Target, a DUF3060 domain-containing protein from Xanthomonadales: MSLLLRTSLLLALGALPFAVPAAKNSSVAEEAGQKMTVSQEGADVVHFCAELEDVSFVGSGNRIEANGPCRSVSIVGSDNSAVLMVQPERVSVDGNNNQVHWIPSDRPKPAITVNGRGNAVDRRKDE

Starting binder: MEARRRRLRITFRVLPDGELEAIIDGRRFRLRRLPVSREAFRAAYPPLRERLKEAGLRLRSMTYVRAR

Nothing here was measured: the structures and outcomes all come from a model that predicts protein structure.

## Round 1: Arg4

What happens to predicted affinity when R4N is introduced into the starting binder, our first reference?

Prediction: It holds steady. Neither arginine nor asparagine makes a lasting target contact from this loop position. The binder shifts, and its Arg60 gains a backbone hydrogen bond with target Ala50, without evident benefit. The reference stays.

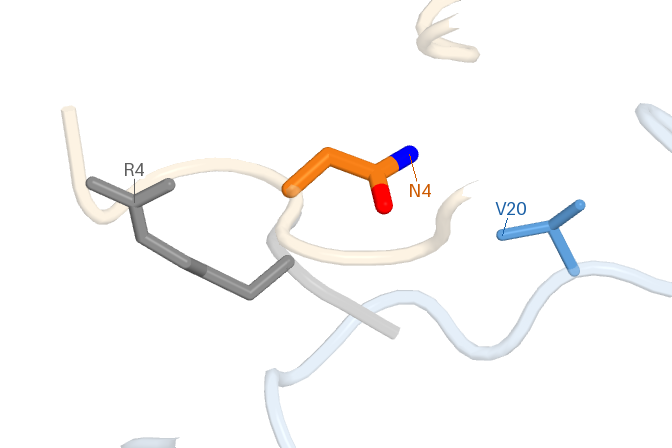
R4N near target Val20, with the old side chain in gray, the new one in orange and target residues in blue. Here and below, any dashes link polar atoms that lie close in one sampled model; the discussion ignores those that don't recur across predictions.

## Round 2: Glu21

How does E21N rate as a change to modelled binding?

Prediction: Neutral, most likely. This position in the binder's second strand has no stable contact before or after, so its charge seems unimportant. The binder again shifts and forms the backbone bond to target Ala50, and the substitution is left behind.

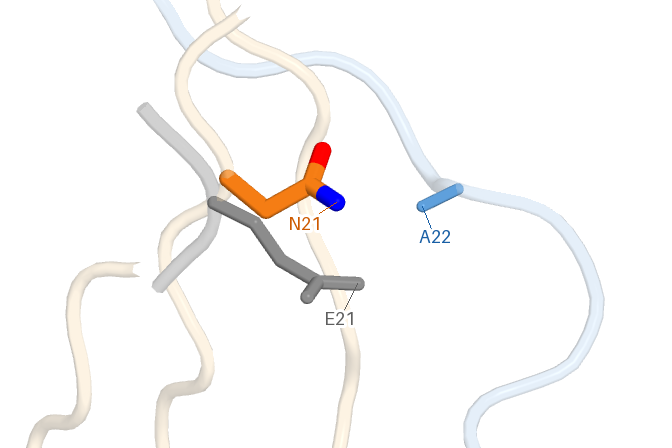
E21N, shown with target Ala22.

## Round 3: Phe41

Would F41N be worth keeping for predicted binding?

Prediction: No, binding declines. In the reference, Phe41 reaches from the binder's helix to rest against Val46 and Phe48 on a target strand. With asparagine, the model cannot place the binder reliably. A small polar amide is probably a poor cover for this hydrophobic patch.

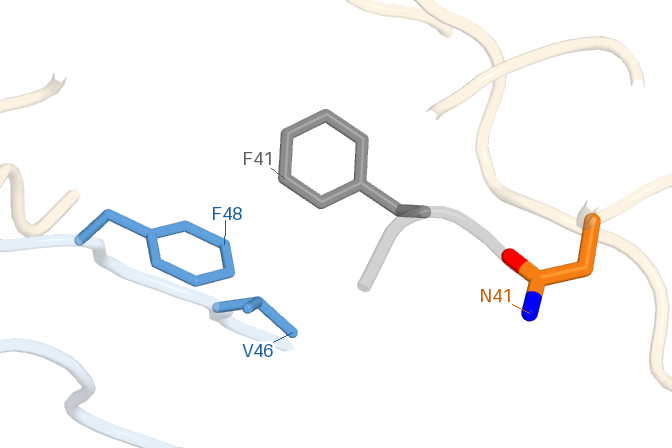
F41N laid onto the reference pose, beside target Val46 and Phe48.

## Round 4: Met62, Tyr64 and Val65

What does M62I+Y64G+V65K do to computed affinity?

Prediction: Affinity falls. All three lie in the binder's fourth strand, which pairs with a target strand. Met62 and Tyr64 meet target Phe48 and Val46, respectively, through both backbone hydrogen bonds and packing, while Val65 touches Gln40 and Val45. The variant has no dependable pose. Glycine removes a ring and generally weakens strands, but the blame cannot be assigned to one substitution.

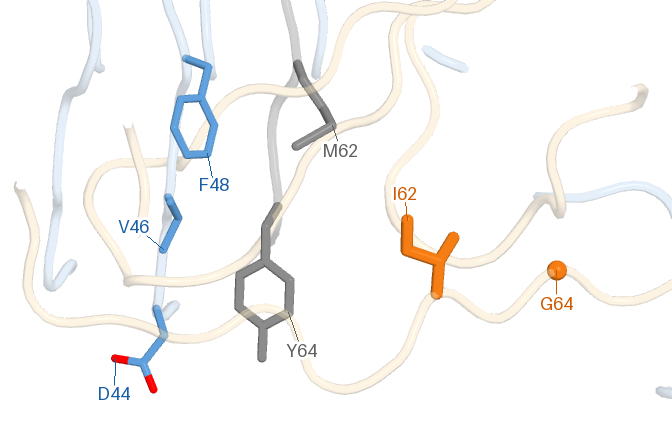
M62I and Y64G laid onto the reference pose, with target Asp44, Val46 and Phe48.

## Round 5: Arg13, Tyr45 and Arg60

How should R13Q+Y45L+R60Q be rated for expected binding?

Prediction: Probably neutral. In the binder's first strand, Arg13 grazes target Ser27 and Gln40, and glutamine grazes only the latter. In the helix, leucine takes over Tyr45's contact with target Phe48. Loop residue 60 goes from glancing contacts to hydrogen bonds with the backbone of target Gly33 and Ala50, but as the binder moves, its Arg38 loses a salt bridge to target Asp44. Gains and losses may cancel, and the reference is unchanged.

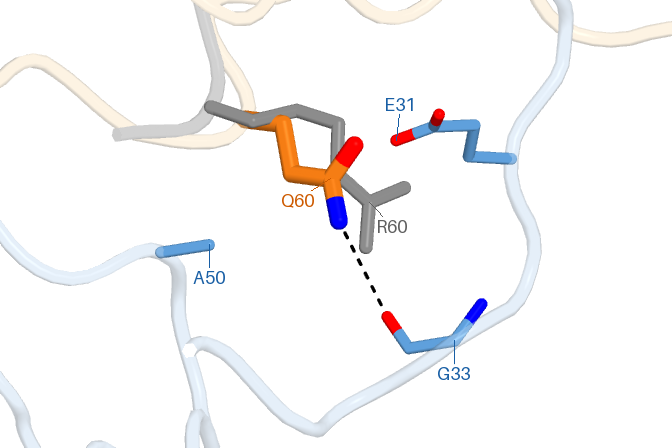
R60Q, shown with target Glu31, Gly33 and Ala50.

## Round 6: Met62

If M62Q were adopted, would the model favor keeping it?

Prediction: No, binding weakens, and the binder's placement becomes uncertain. Glutamine is about as long as methionine and could in principle make the same backbone bond to target Phe48. The likelier problem is its polar tip, which replaces a nonpolar side chain lying against that ring.

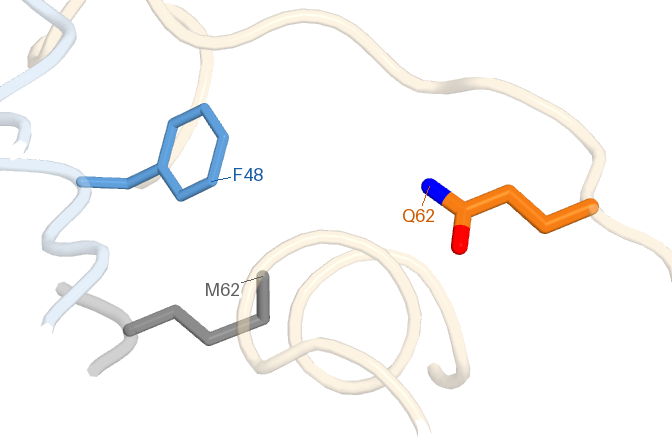
M62Q laid onto the reference pose, next to target Phe48.

## Round 7: Met62

How does predicted affinity respond to M62S?

Prediction: It drops. Serine is polar and too short to reproduce methionine's packing against target Phe48, and no trustworthy pose emerges. Together with the glutamine result, this suggests that the position needs a sizeable nonpolar side chain. Met62 stays.

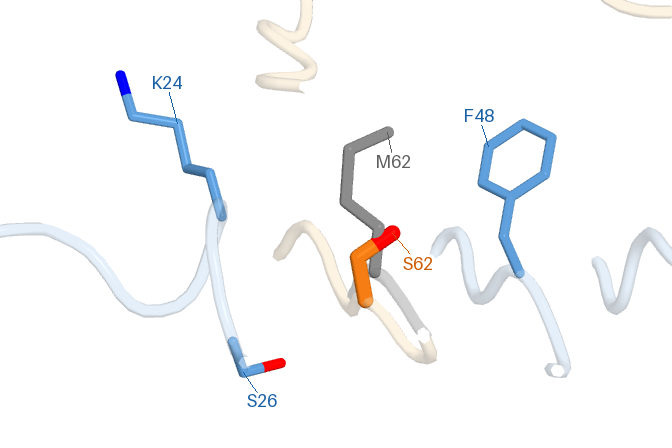
M62S, shown with target Lys24, Ser26 and Phe48.

## Round 8: Val65

What rating does V65T earn for modelled binding?

Prediction: Neutral, in all likelihood. Threonine shares valine's branched shape and keeps its contacts with target Gln40 and Val45, so a hydroxyl seems tolerable at this point in the strand. The shifted binder shows the bond from its Arg60 to target Ala50 once more. The reference keeps valine.

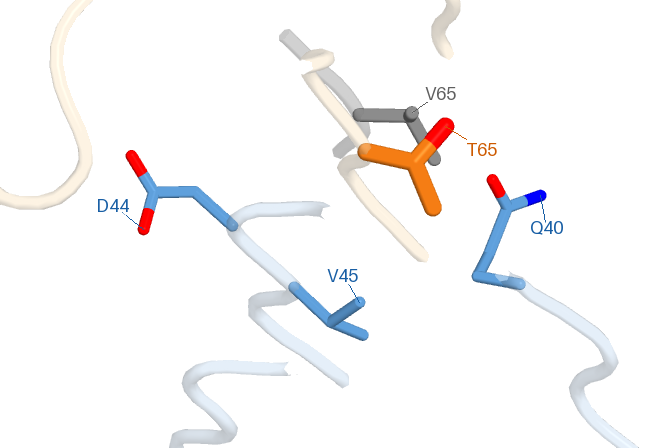
V65T beside target Gln40, Asp44 and Val45.

## Round 9: Ala55

Is A55R worth keeping, as far as computed binding goes?

Prediction: Yes, binding improves. Ala55, in the binder's helix, has no lasting contact, whereas arginine reaches target Pro17 and Phe18. The binder also settles differently, bringing its Phe29 against target Leu16 and forming the backbone bond to Ala50. That bond has appeared in neutral rounds, so the added packing is the more plausible cause. This design becomes the reference.

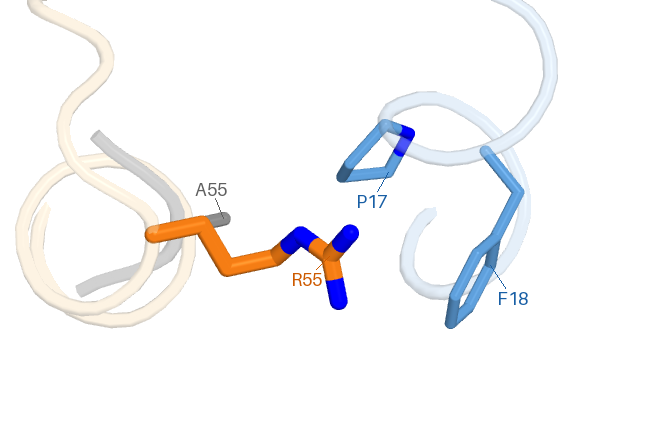
A55R with target Pro17 and Phe18.

## Round 10: Arg55

What happens to expected affinity with R55K?

Prediction: It stays about level. Lysine still lies against target Pro17, although the Phe18 contact goes, as does that between binder Phe29 and target Leu16. Those particular contacts appear dispensable, and a long, positively charged side chain of either kind seems to serve. The reference retains arginine.

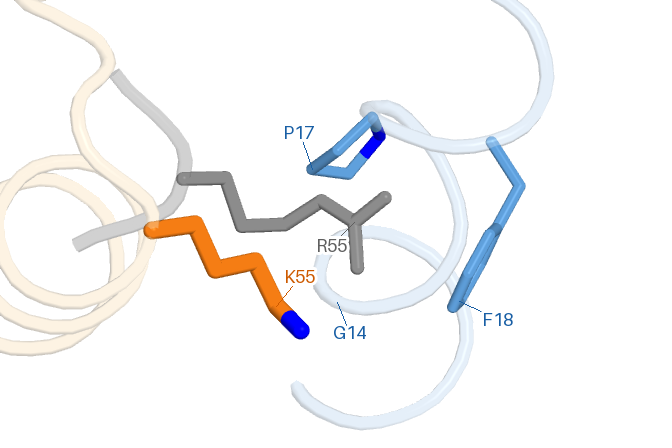
R55K with target Gly14, Pro17 and Phe18.

## Round 11: Arg7

How does R7N rate for predicted binding?

Prediction: Most likely neutral. From a binder loop, Arg7 only brushes target Glu31 and Gln34, and asparagine brushes Glu30 instead. With no salt bridge here in this reference, there is apparently little to lose. Arg7 remains.

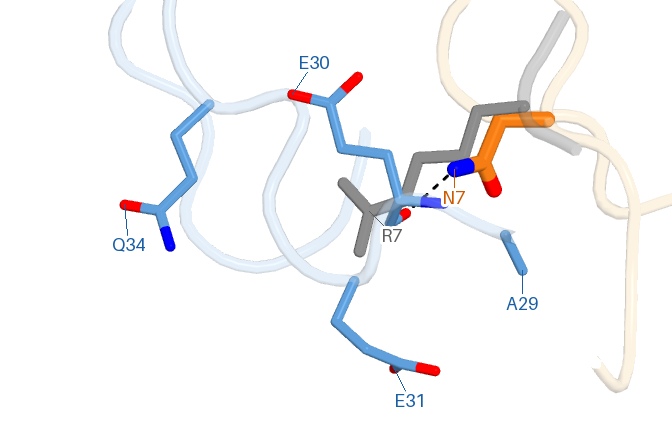
R7N near target Ala29, Glu30, Glu31 and Gln34.

## Round 12: Arg13

Would R13Q alone be worth adopting for modelled binding?

Prediction: Not especially; binding barely changes. Arginine's faint contact with target Gln40 disappears with the shorter glutamine. This strand position seems peripheral, and the reference stands.

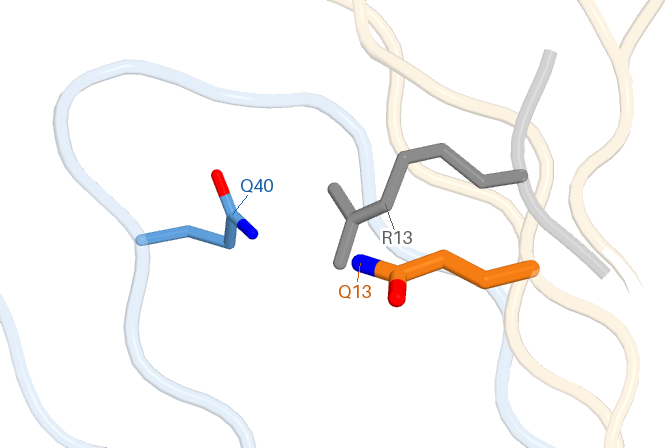
R13Q near target Gln40.

## Round 13: Val65

Where does computed affinity go when V65I is introduced?

Prediction: It rises sharply. Isoleucine rests against target Gln40 just as valine does, keeping the branched shape that suits a strand while adding a carbon. Elsewhere, binder Arg7 gains a salt bridge with target Glu51, and binder Arg49 a hydrogen bond to the backbone of target Ala50. A snugger fit may help seat the whole binder, though the local contacts do not explain so large a gain. This is the new reference.

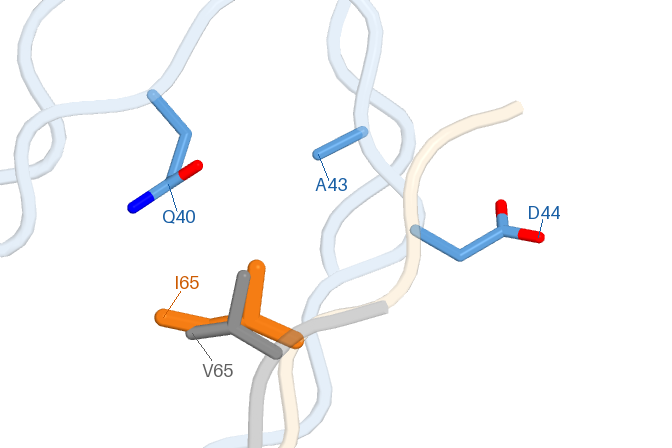
V65I beside target Gln40, Ala43 and Asp44.

## Round 14: Phe41

How should F41Y be judged for expected binding?

Prediction: Very harmful, most likely. Tyrosine gives up phenylalanine's contacts with target Val46 and Phe48 and merely skims Leu9. The newly gained bonds from binder Arg7 and Arg49 vanish too. Since asparagine also fared badly, the site appears to disfavor polar groups, even a hydroxyl on the same ring. Phe41 stays.

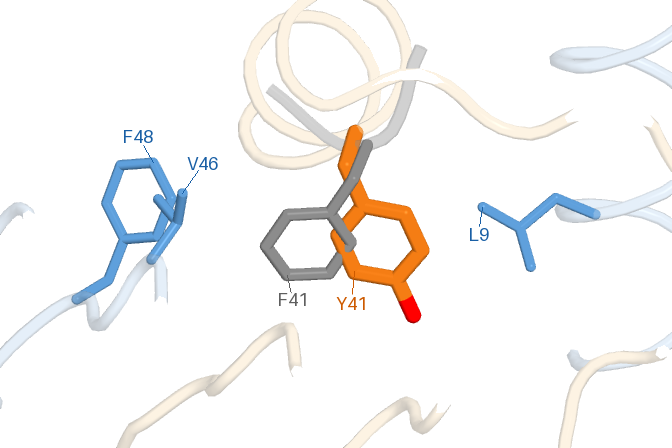
F41Y with target Leu9, Val46 and Phe48.

## Round 15: Ala40

Does A40D merit keeping for predicted binding?

Prediction: Not particularly; binding is much the same. Ala40, in the binder's helix, touches target Leu5, and aspartate lets that contact go. Meanwhile, binder Arg60 gains a hydrogen bond to the backbone of target Gly33, and binder Ser61 one to target Glu53. Either these compensate or the lost contact matters little. The substitution is not carried forward.

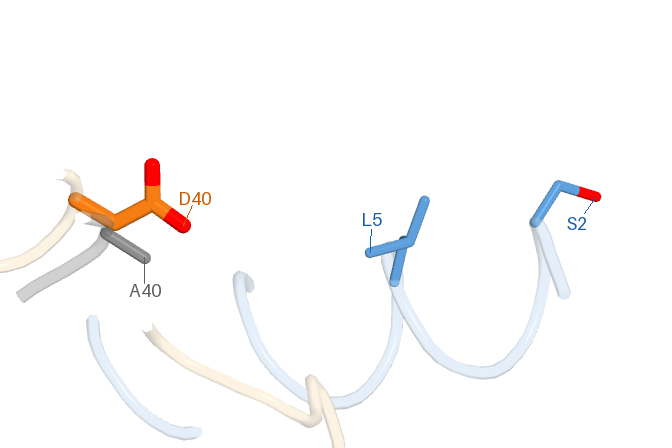
A40D near target Ser2 and Leu5.

## Round 16: Pro47, Arg51 and Arg60

What becomes of modelled affinity with P47L+R51E+R60Q?

Prediction: It climbs steeply. In the binder's helix, glutamate at 51 forms a salt bridge with target Arg6, which arginine would tend to repel, and turns a slight contact with Leu10 into proper packing. Leu47 hardly meets the target, but replacing proline may steady the helix. Gln60 keeps the backbone bond to target Ala50, adds hydrogen bonds to Glu51, Leu52 and Glu53, and leans on Gln34.

The binder repositions, so that its Arg27, Phe29 and Leu59 gain contacts with target Leu16, Ala15 and Ala50, respectively, while its Phe12 and Leu48 leave Leu9 and Leu13. No substitution can be credited alone, and R60Q was also part of a neutral combination in round 5. All three enter the reference.

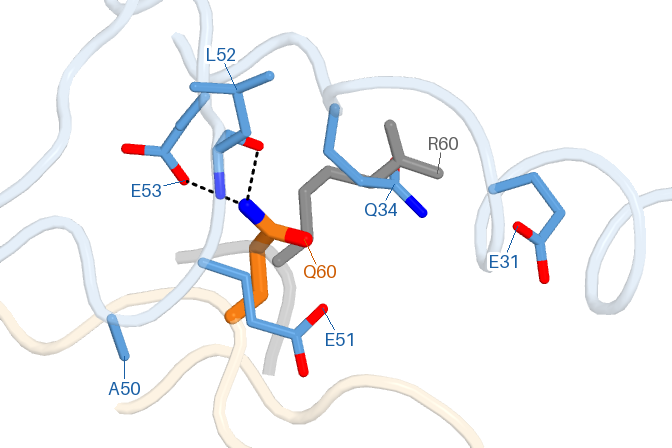
R60Q with target Gln34, Ala50, Glu51, Leu52 and Glu53.

## Round 17: Ile65

How does I65H rate for computed binding?

Prediction: Strongly harmful, most likely. Histidine keeps the contact with target Gln40, hydrogen-bonds to it and also touches Val45. Farther away, binder Phe12 regains target Leu9, binder Arg27 moves from Leu16 to Pro17, and binder Gln60 loses its bond to the Leu52 backbone. The contacts do not readily explain such a drop, though a flat polar ring may fit worse than a branched side chain. Isoleucine stays.

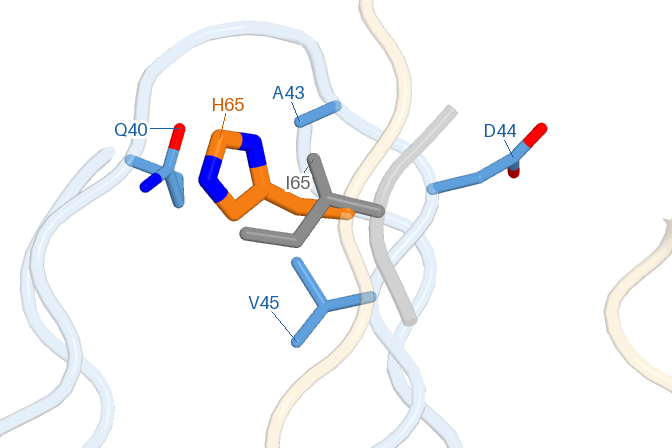
I65H beside target Gln40, Ala43, Asp44 and Val45.

## What the predictions favor

The best design comes from round 16 and carries P47L+R51E+A55R+R60Q+V65I. It has a confidently modelled interface and far better predicted binding than the starting binder.

Final binder: MEARRRRLRITFRVLPDGELEAIIDGRRFRLRRLPVSREAFRAAYPLLREELKERGLRLQSMTYIRAR

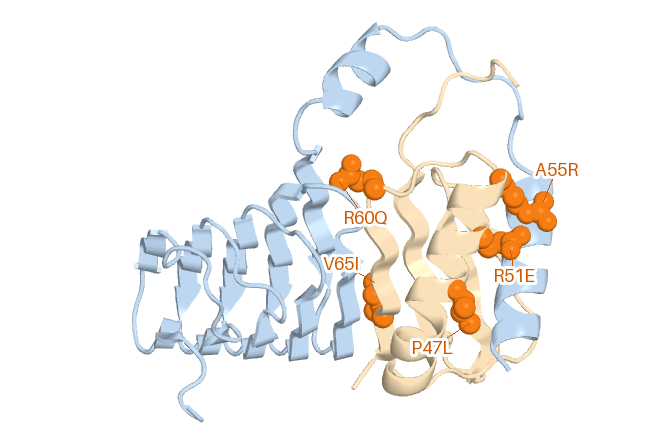
The final complex, with the target in pale blue, the binder in pale orange and side chains that differ from the start as orange spheres.

The predictions favor a binder strand whose residues 62, 64 and 66 pair with the backbone of target Phe48, Val46 and Asp44. Nonpolar side chains suit the patch at Val46 and Phe48, especially binder Phe41 and, on the early evidence, Met62. At binder position 65, facing target Gln40, isoleucine does best of the residues tried.

The target's leucine-rich N-terminal helix offers another surface, covered by binder residues including Ile24, Phe29, Leu48 and Leu52. A long side chain is favored at binder position 55, where arginine ends up against target Leu10. Complementary charges surround these surfaces: binder Glu51 meets target Arg6, while binder Arg7, Arg38, Arg42 and Arg58 meet acidic residues. Binder Gln60 hydrogen-bonds along the target from Ala50 to Glu53. The individual worth of most of these contacts is untested.

The models argue against polar replacements at binder positions 41 and 62, even tyrosine at 41, and against histidine at 65, despite its extra hydrogen bond to target Gln40.